Biochemist: The target is a SpoVG family protein from a Clostridia bacterium: MQIEVIKLNKVDHQRIKGLATIKVENFGKIAGIRVIQGDNNLYCVPPNQSYKEDGLRRWMNIITFEQSLWRKIQEKILKRYKEIIGDERERAG

The starting nanobody, numbered sequentially along its chain, is: EVQLQASGGGFVQPGGSLRLSCAASGYTDDIMLIGWFRQAPGKEREFVSAIVVYGGDATYYADSVKGRFTISRDNSKNTVYLQMNSLRAEDTATYYCAPGYNPLGYDDPEEYQYWGQGTQVTVSS

The two are predicted to dock like this:
Amino acid sequence: MQIEVIKLNKVDHQRIKGLATIKVENFGKIAGIRVIQGDNNLYCVPPNQSYKEDGLRRWMNIITFEQSLWRKIQEKILKRYKEIIGDERERAG
Amino acid sequence: EVQLQASGGGFVQPGGSLRLSCAASGYTDDIMLIGWFRQAPGKEREFVSAIVVYGGDATYYADSVKGRFTISRDNSKNTVYLQMNSLRAEDTATYYCAPGYNPLGYDDPEEYQYWGQGTQVTVSS
Repeated sequence: MQIEVIKLNKVDHQRIKGLATIKVENFGKIAGIRVIQGDNNLYCVPPNQSYKEDGLRRWMNIITFEQSLWRKIQEKILKRYKEIIGDERERAG
Repeated sequence: EVQLQASGGGFVQPGGSLRLSCAASGYTDDIMLIGWFRQAPGKEREFVSAIVVYGGDATYYADSVKGRFTISRDNSKNTVYLQMNSLRAEDTATYYCAPGYNPLGYDDPEEYQYWGQGTQVTVSS
């Protein structure tokens, strides 16, 4: 299964660093994947939505990938993100 | 329905160490992170640490525990650990673990559910 990062936009926020869209061969495009800064490393969150339950806001993932596939998807997105910030640091320097 | 059980608390002298465990049962694929919180008598529940459990192991720490506590997990046992080193009297509390569903709310107890029993940590000479 081929996965391609077709869009990755930086976000100016303390924790949310980017928004990614991937293309999944023979399936389609999935937008809304966020690049997030944890205390030690970057990771991704799949597209999700909030809803109300008994007056409380709850969250659910719109799509949940199997763990091994999700790990590969994250690796591709994070590689692309690091390339983008590396290029910008060179231009700023 | 997911159930988490915290264990490993005890009595320890200042400067000592403890390792807490959070064992999960009732597995669900929608859990994004496991968080540790603590509550001392007369105080509100306070964020300690969290670990992302969906496709990785990214971590978060409260400023008061950075450098002293380490969160980790064992994928084969569905167990999250909190290694607590250089313990201080101020770390005395009941420690709870719970599943979270919104990583952007990693430090907000309202973003966690299914709170189990806590485990007592007492740091005193």

Structural biologist: Every structure and effect on binding here is a prediction, presumably a reasonable guess, but not a measurement.

Biochemist: What does E111I do in the binder's CDR3?

Structural biologist: It is predicted to be strongly deleterious. Glu111 only grazes the target's Arg57 and Trp59, whereas isoleucine rests against Trp59. Elsewhere, binder Met32 and Tyr101 gain contacts, while binder Arg73 comes close to the like-charged target Arg71. That repulsion may contribute, but the contacts don't clearly explain so large a drop.

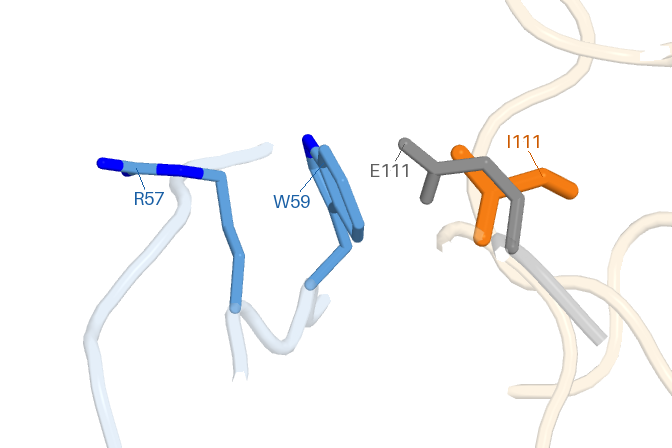
E111I beside target Arg57 and Trp59, with the old side chain gray, the new one orange and target residues blue. In every panel, a dashed line is a polar contact in that particular model; only those that persist from model to model count as bonds in the text.

Biochemist: And P103L, in the same loop?

Structural biologist: Predicted affinity is far lower. Pro103 sits against Tyr43 and Val45 on a target strand. Leucine yields no reliable pose, so its contacts are unknown. Proline's compact, rigid ring may hold the loop in a shape that fits there.

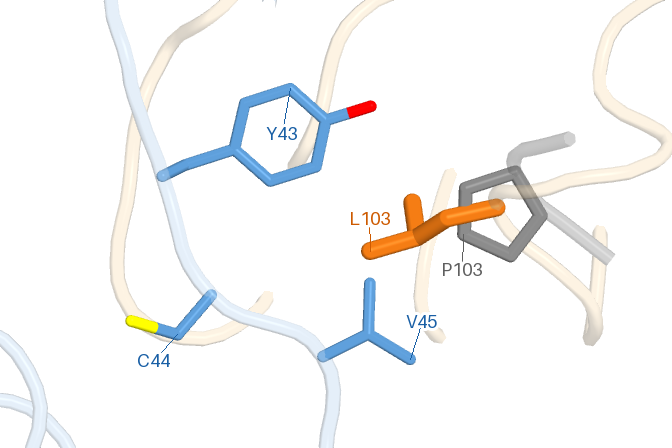
P103L with target Tyr43, Cys44 and Val45.

Biochemist: What about D57H in CDR2?

Structural biologist: That variant is predicted to bind much more weakly. Aspartate and histidine both just brush target Asn41, and binder Met32 gains a contact with target Pro46, so the contacts leave the loss unexplained.

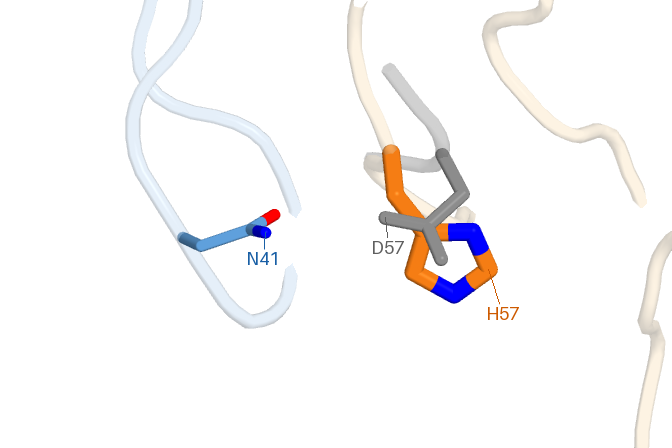
D57H near target Asn41.

Biochemist: How does Y54M fare, also in CDR2?

Structural biologist: It is computed to be highly unfavorable. Tyr54 nestles among the target's Pro46, Thr64, Gln67 and Trp70 and hydrogen-bonds to the backbone of Phe65. Methionine cannot be placed with confidence, but it lacks both the ring and the hydroxyl that this site seems to use.

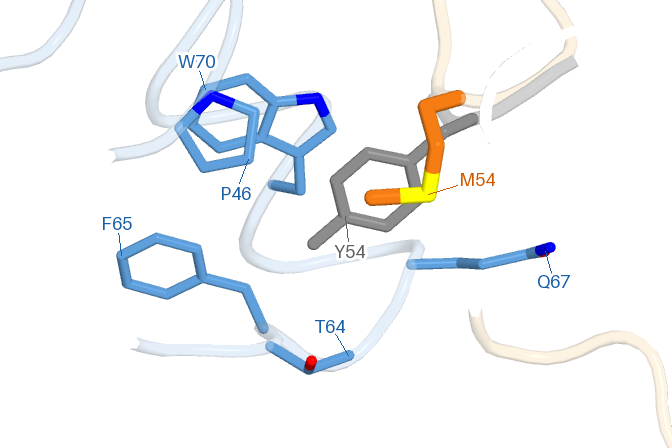
Y54M among target Pro46, Thr64, Phe65, Gln67 and Trp70.

Biochemist: What happens with T59Y, further along CDR2?

Structural biologist: It is predicted to be beneficial, and this variant becomes the template, the design that further mutations build on. Thr59 pairs backbone to backbone with target Asp39 and hydrogen-bonds to Asn40. Tyrosine keeps the pairing, bonds to Asn40 through its backbone and lays its side chain against that residue. Binder Asp57 also gains a backbone hydrogen bond to Asn40. The ring probably helps seat CDR2 along this target loop.

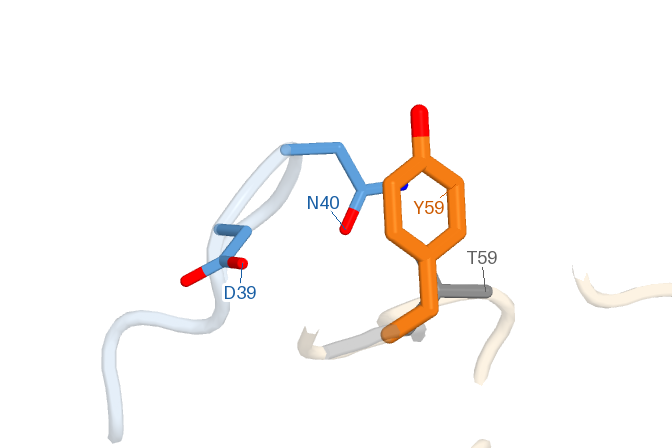
T59Y beside target Asp39 and Asn40.

Biochemist: What does V52P+Y101N do to that template?

Structural biologist: The pair is predicted to destabilize the complex. In CDR2, Pro52 touches target Tyr43 as valine does. In CDR3, Asn101 meets target Trp59, which tyrosine only skims. Binder Asp29 and Asp30 gain hydrogen bonds to target Asn61, but binder Tyr54 loses its bond to target Phe65, and both Tyr54 and Gly55 let go of target Gln67. Loosening CDR2 may outweigh the gains, though neither mutation can be blamed alone.

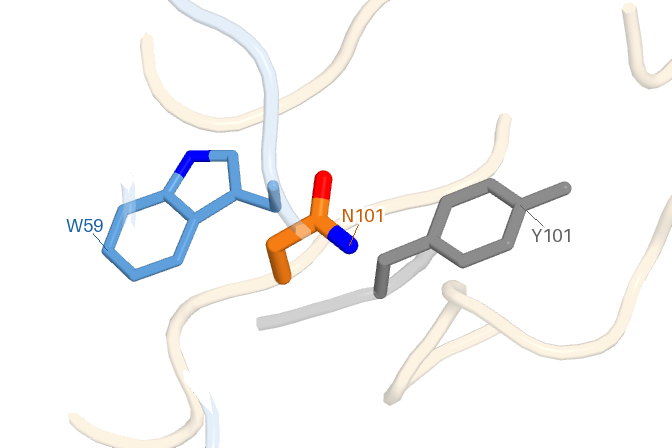
Y101N next to target Trp59.

Biochemist: And A58G+E111Y?

Structural biologist: Predicted affinity is much lower. In CDR2, glycine gives up most of Ala58's contact with target Tyr43. In this template Glu111 hydrogen-bonds to target Trp59, and tyrosine trades that bond for packing. Binder Tyr60 gains a bond to the backbone of target Gln37. The lost methyl group, the added bulk or both could be responsible.

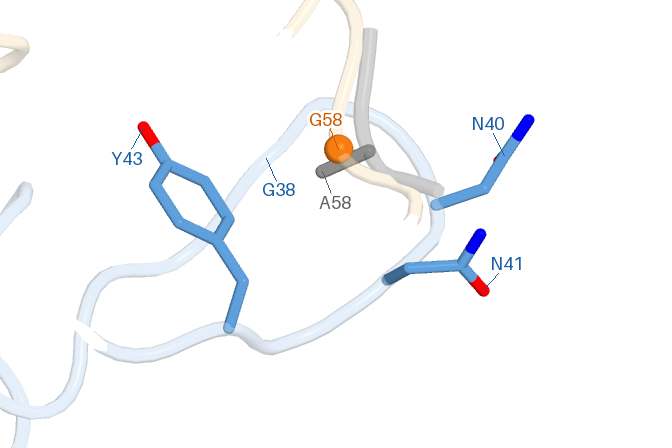
A58G with target Gly38, Asn40, Asn41 and Tyr43.

Biochemist: How does Y59N compare?

Structural biologist: It is computed to be unfavorable. Asparagine behaves like the original threonine, keeping the backbone pairing with target Asp39 and hydrogen-bonding to Asn40. The packing against Asn40 disappears, along with binder Asp57's bond to it. A small polar side chain seems a poor substitute for the ring.

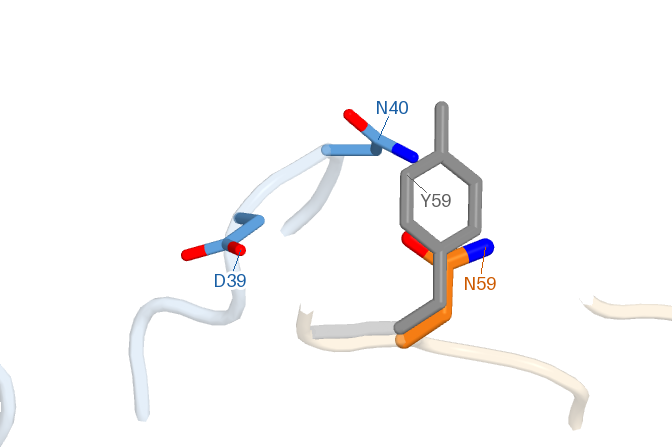
Y59N beside target Asp39 and Asn40.

Biochemist: What about N102L in CDR3?

Structural biologist: This variant is predicted to bind more weakly. Asparagine and leucine both lie against target Trp59, so the contacts give no clear reason. Greater hydrophobicity alone apparently earns nothing here.

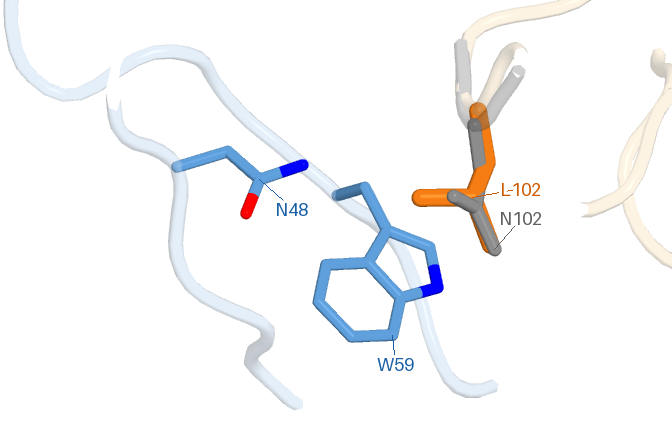
N102L near target Asn48 and Trp59.

Biochemist: What does Y54Q do?

Structural biologist: It is predicted to destabilize the complex severely. Glutamine loses all of tyrosine's packing and its bonds to target Phe65 and Trp70, making only a backbone hydrogen bond to target Gln74. Binder Gly55 loses its bonds to Gln67 and Gln74 on the target helix, and binder Glu111 its bond to target Trp59. Binder Asp29 does reach target Thr64, but the wider losses suggest that Tyr54 anchors its neighbors too.

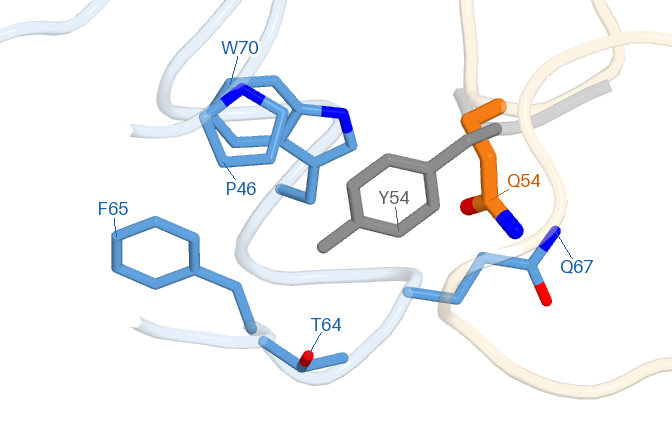
Y54Q among target Pro46, Thr64, Phe65, Gln67 and Trp70.

Biochemist: And N102A?

Structural biologist: It is predicted to be neutral, so the template keeps asparagine. Alanine still touches target Trp59. The amide therefore looks dispensable, and leucine's trouble may lie in its bulkier, nonpolar shape.

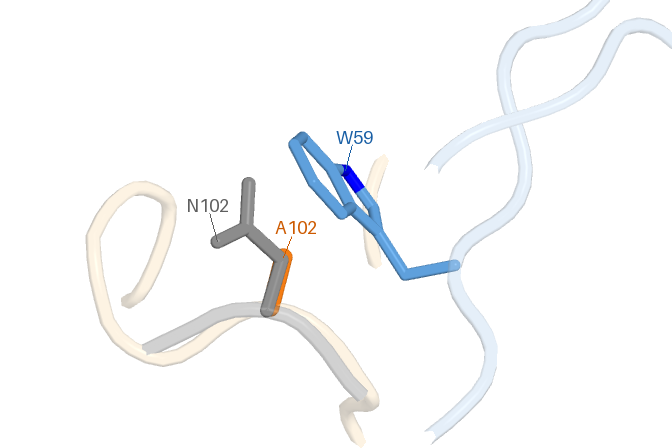
N102A next to target Trp59.

Biochemist: What happens with Y59F?

Structural biologist: Predicted affinity is essentially unchanged, and tyrosine stays. Phenylalanine preserves the backbone bonds to target Asp39 and Asn40 and the packing on Asn40. Taken with threonine and asparagine, this suggests that the ring matters here and the hydroxyl does not.

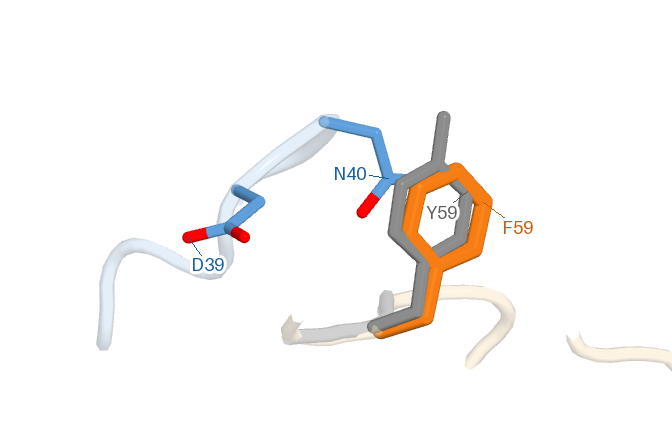
Y59F beside target Asp39 and Asn40.

Biochemist: How does E111G fare?

Structural biologist: It is predicted to stabilize the complex and joins T59Y in the template. Glycine gives up the hydrogen bond to target Trp59 and hardly touches it, but binder Glu110 now settles against target Arg57 and Trp59. This comes despite binder Gln113 losing a bond to target Arg58 and binder Asp29 nearing the like-charged target Glu66. Glycine may give its neighbor room or flexibility that glutamate, isoleucine and tyrosine deny.

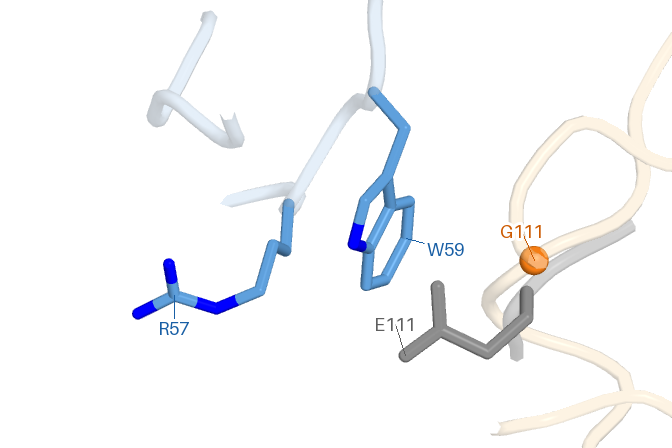
E111G with target Arg57 and Trp59.

Biochemist: What about Y106L+E110D, both in CDR3?

Structural biologist: Together they are predicted to be very deleterious. Leu106 still lies against target Arg15 but cannot make tyrosine's hydrogen bond to it. Asp110, one carbon shorter than glutamate, scarcely reaches target Arg57 and Trp59. Binder Tyr59 also loses packing against target Asp39. Either mutation could account for the drop.

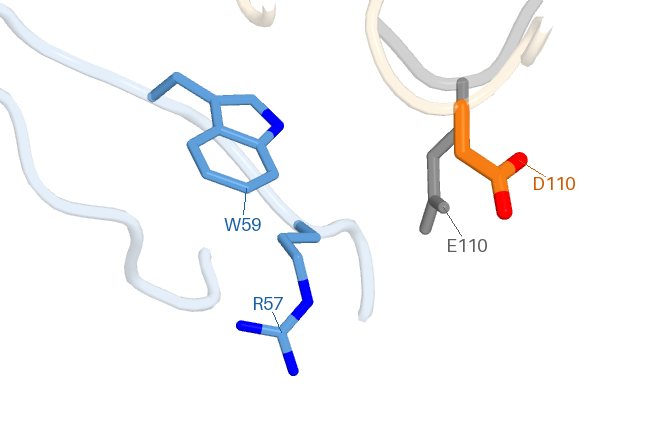
E110D near target Arg57 and Trp59.

Biochemist: And D29N+D30Q, in CDR1?

Structural biologist: This variant is predicted to bind more tightly and becomes the template. Asp29 touches target Thr64 but sits near the negative Glu66. Asparagine keeps the contact, sheds the charge and hydrogen-bonds with target Asn61, Gln67 and the backbone of Phe65. Where Asp30 hardly meets the target, the longer Gln30 rests on Met60 and Asn61 and bonds to the backbone of Asn61. Binder Ala58 also picks up target Asn41. Neutral amides can donate hydrogen bonds, unlike carboxylates, which plausibly helps, though the credit belongs to the pair.

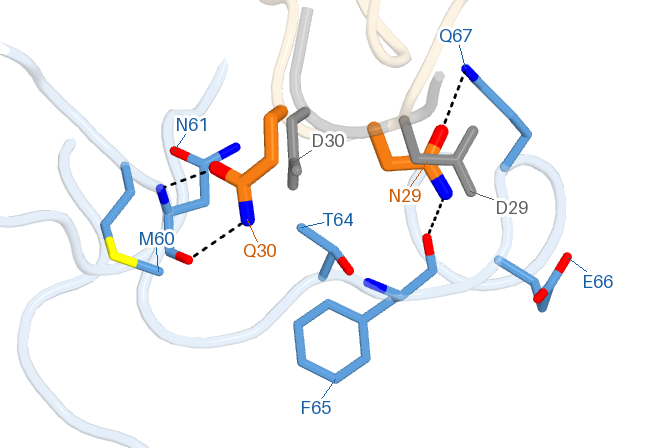
D29N+D30Q with target Met60, Asn61, Thr64, Phe65, Glu66 and Gln67.

Biochemist: What does Y54F do?

Structural biologist: It is computed to be strongly unfavorable. Phenylalanine lies against target Phe65, Gln67 and Trp70, but the Pro46 contact and the hydrogen bonds to Phe65 and Trp70 are gone. Binder Leu104 gains target Ile36, while binder Asn29 loses its bonds to target Asn61 and Gln67, and binder Gln30 slips off target Met60. Only a hydroxyl is removed, so that group appears to position the ring and, indirectly, CDR1.

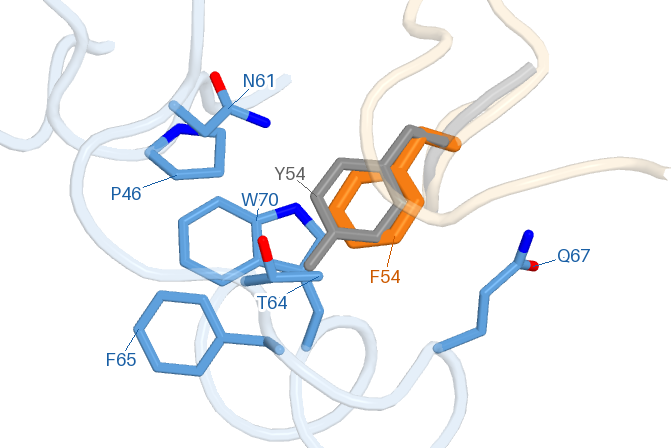
Y54F among target Pro46, Asn61, Thr64, Phe65, Gln67 and Trp70.

Biochemist: Which design comes out best overall?

Structural biologist: The one carrying D29N+D30Q+T59Y+E111G. Its interface is confidently modelled, and its predicted affinity is far higher than the starting design's. Its sequence is: EVQLQASGGGFVQPGGSLRLSCAASGYTNQIMLIGWFRQAPGKEREFVSAIVVYGGDAYYYADSVKGRFTISRDNSKNTVYLQMNSLRAEDTATYYCAPGYNPLGYDDPEGYQYWGQGTQVTVSS

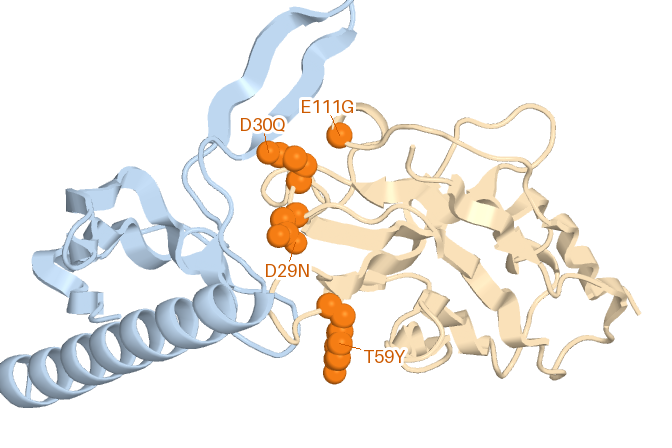
The whole final complex, with the target pale blue, the binder pale orange and side chains that differ from the start as orange spheres.

Biochemist: So what does this target want from a binder?

Structural biologist: The predictions favor tyrosine at binder position 54, with its ring against target Pro46, Gln67 and Trp70 and its hydroxyl available to the Phe65 backbone. At binder position 59 they favor an aromatic ring, with or without a hydroxyl, beside target Asp39 and Asn40. Binder Pro103 suits target Tyr43 and Val45, and binder Tyr60 also contacts Tyr43, though it is never varied.

In CDR1, they favor the neutral amides Asn29 and Gln30 over two aspartates, facing the target stretch from Met60 to Gln67. Near target Trp59, they favor asparagine or alanine at binder position 102 and glycine at 111. Binder Tyr106 and Glu110, which meet target Arg15 and Trp59 respectively, are worth keeping, although they are only changed together.

The predictions argue against replacing binder Tyr54 or Pro103, against histidine in place of binder Asp57, and against large hydrophobic side chains at binder positions 102 and 111.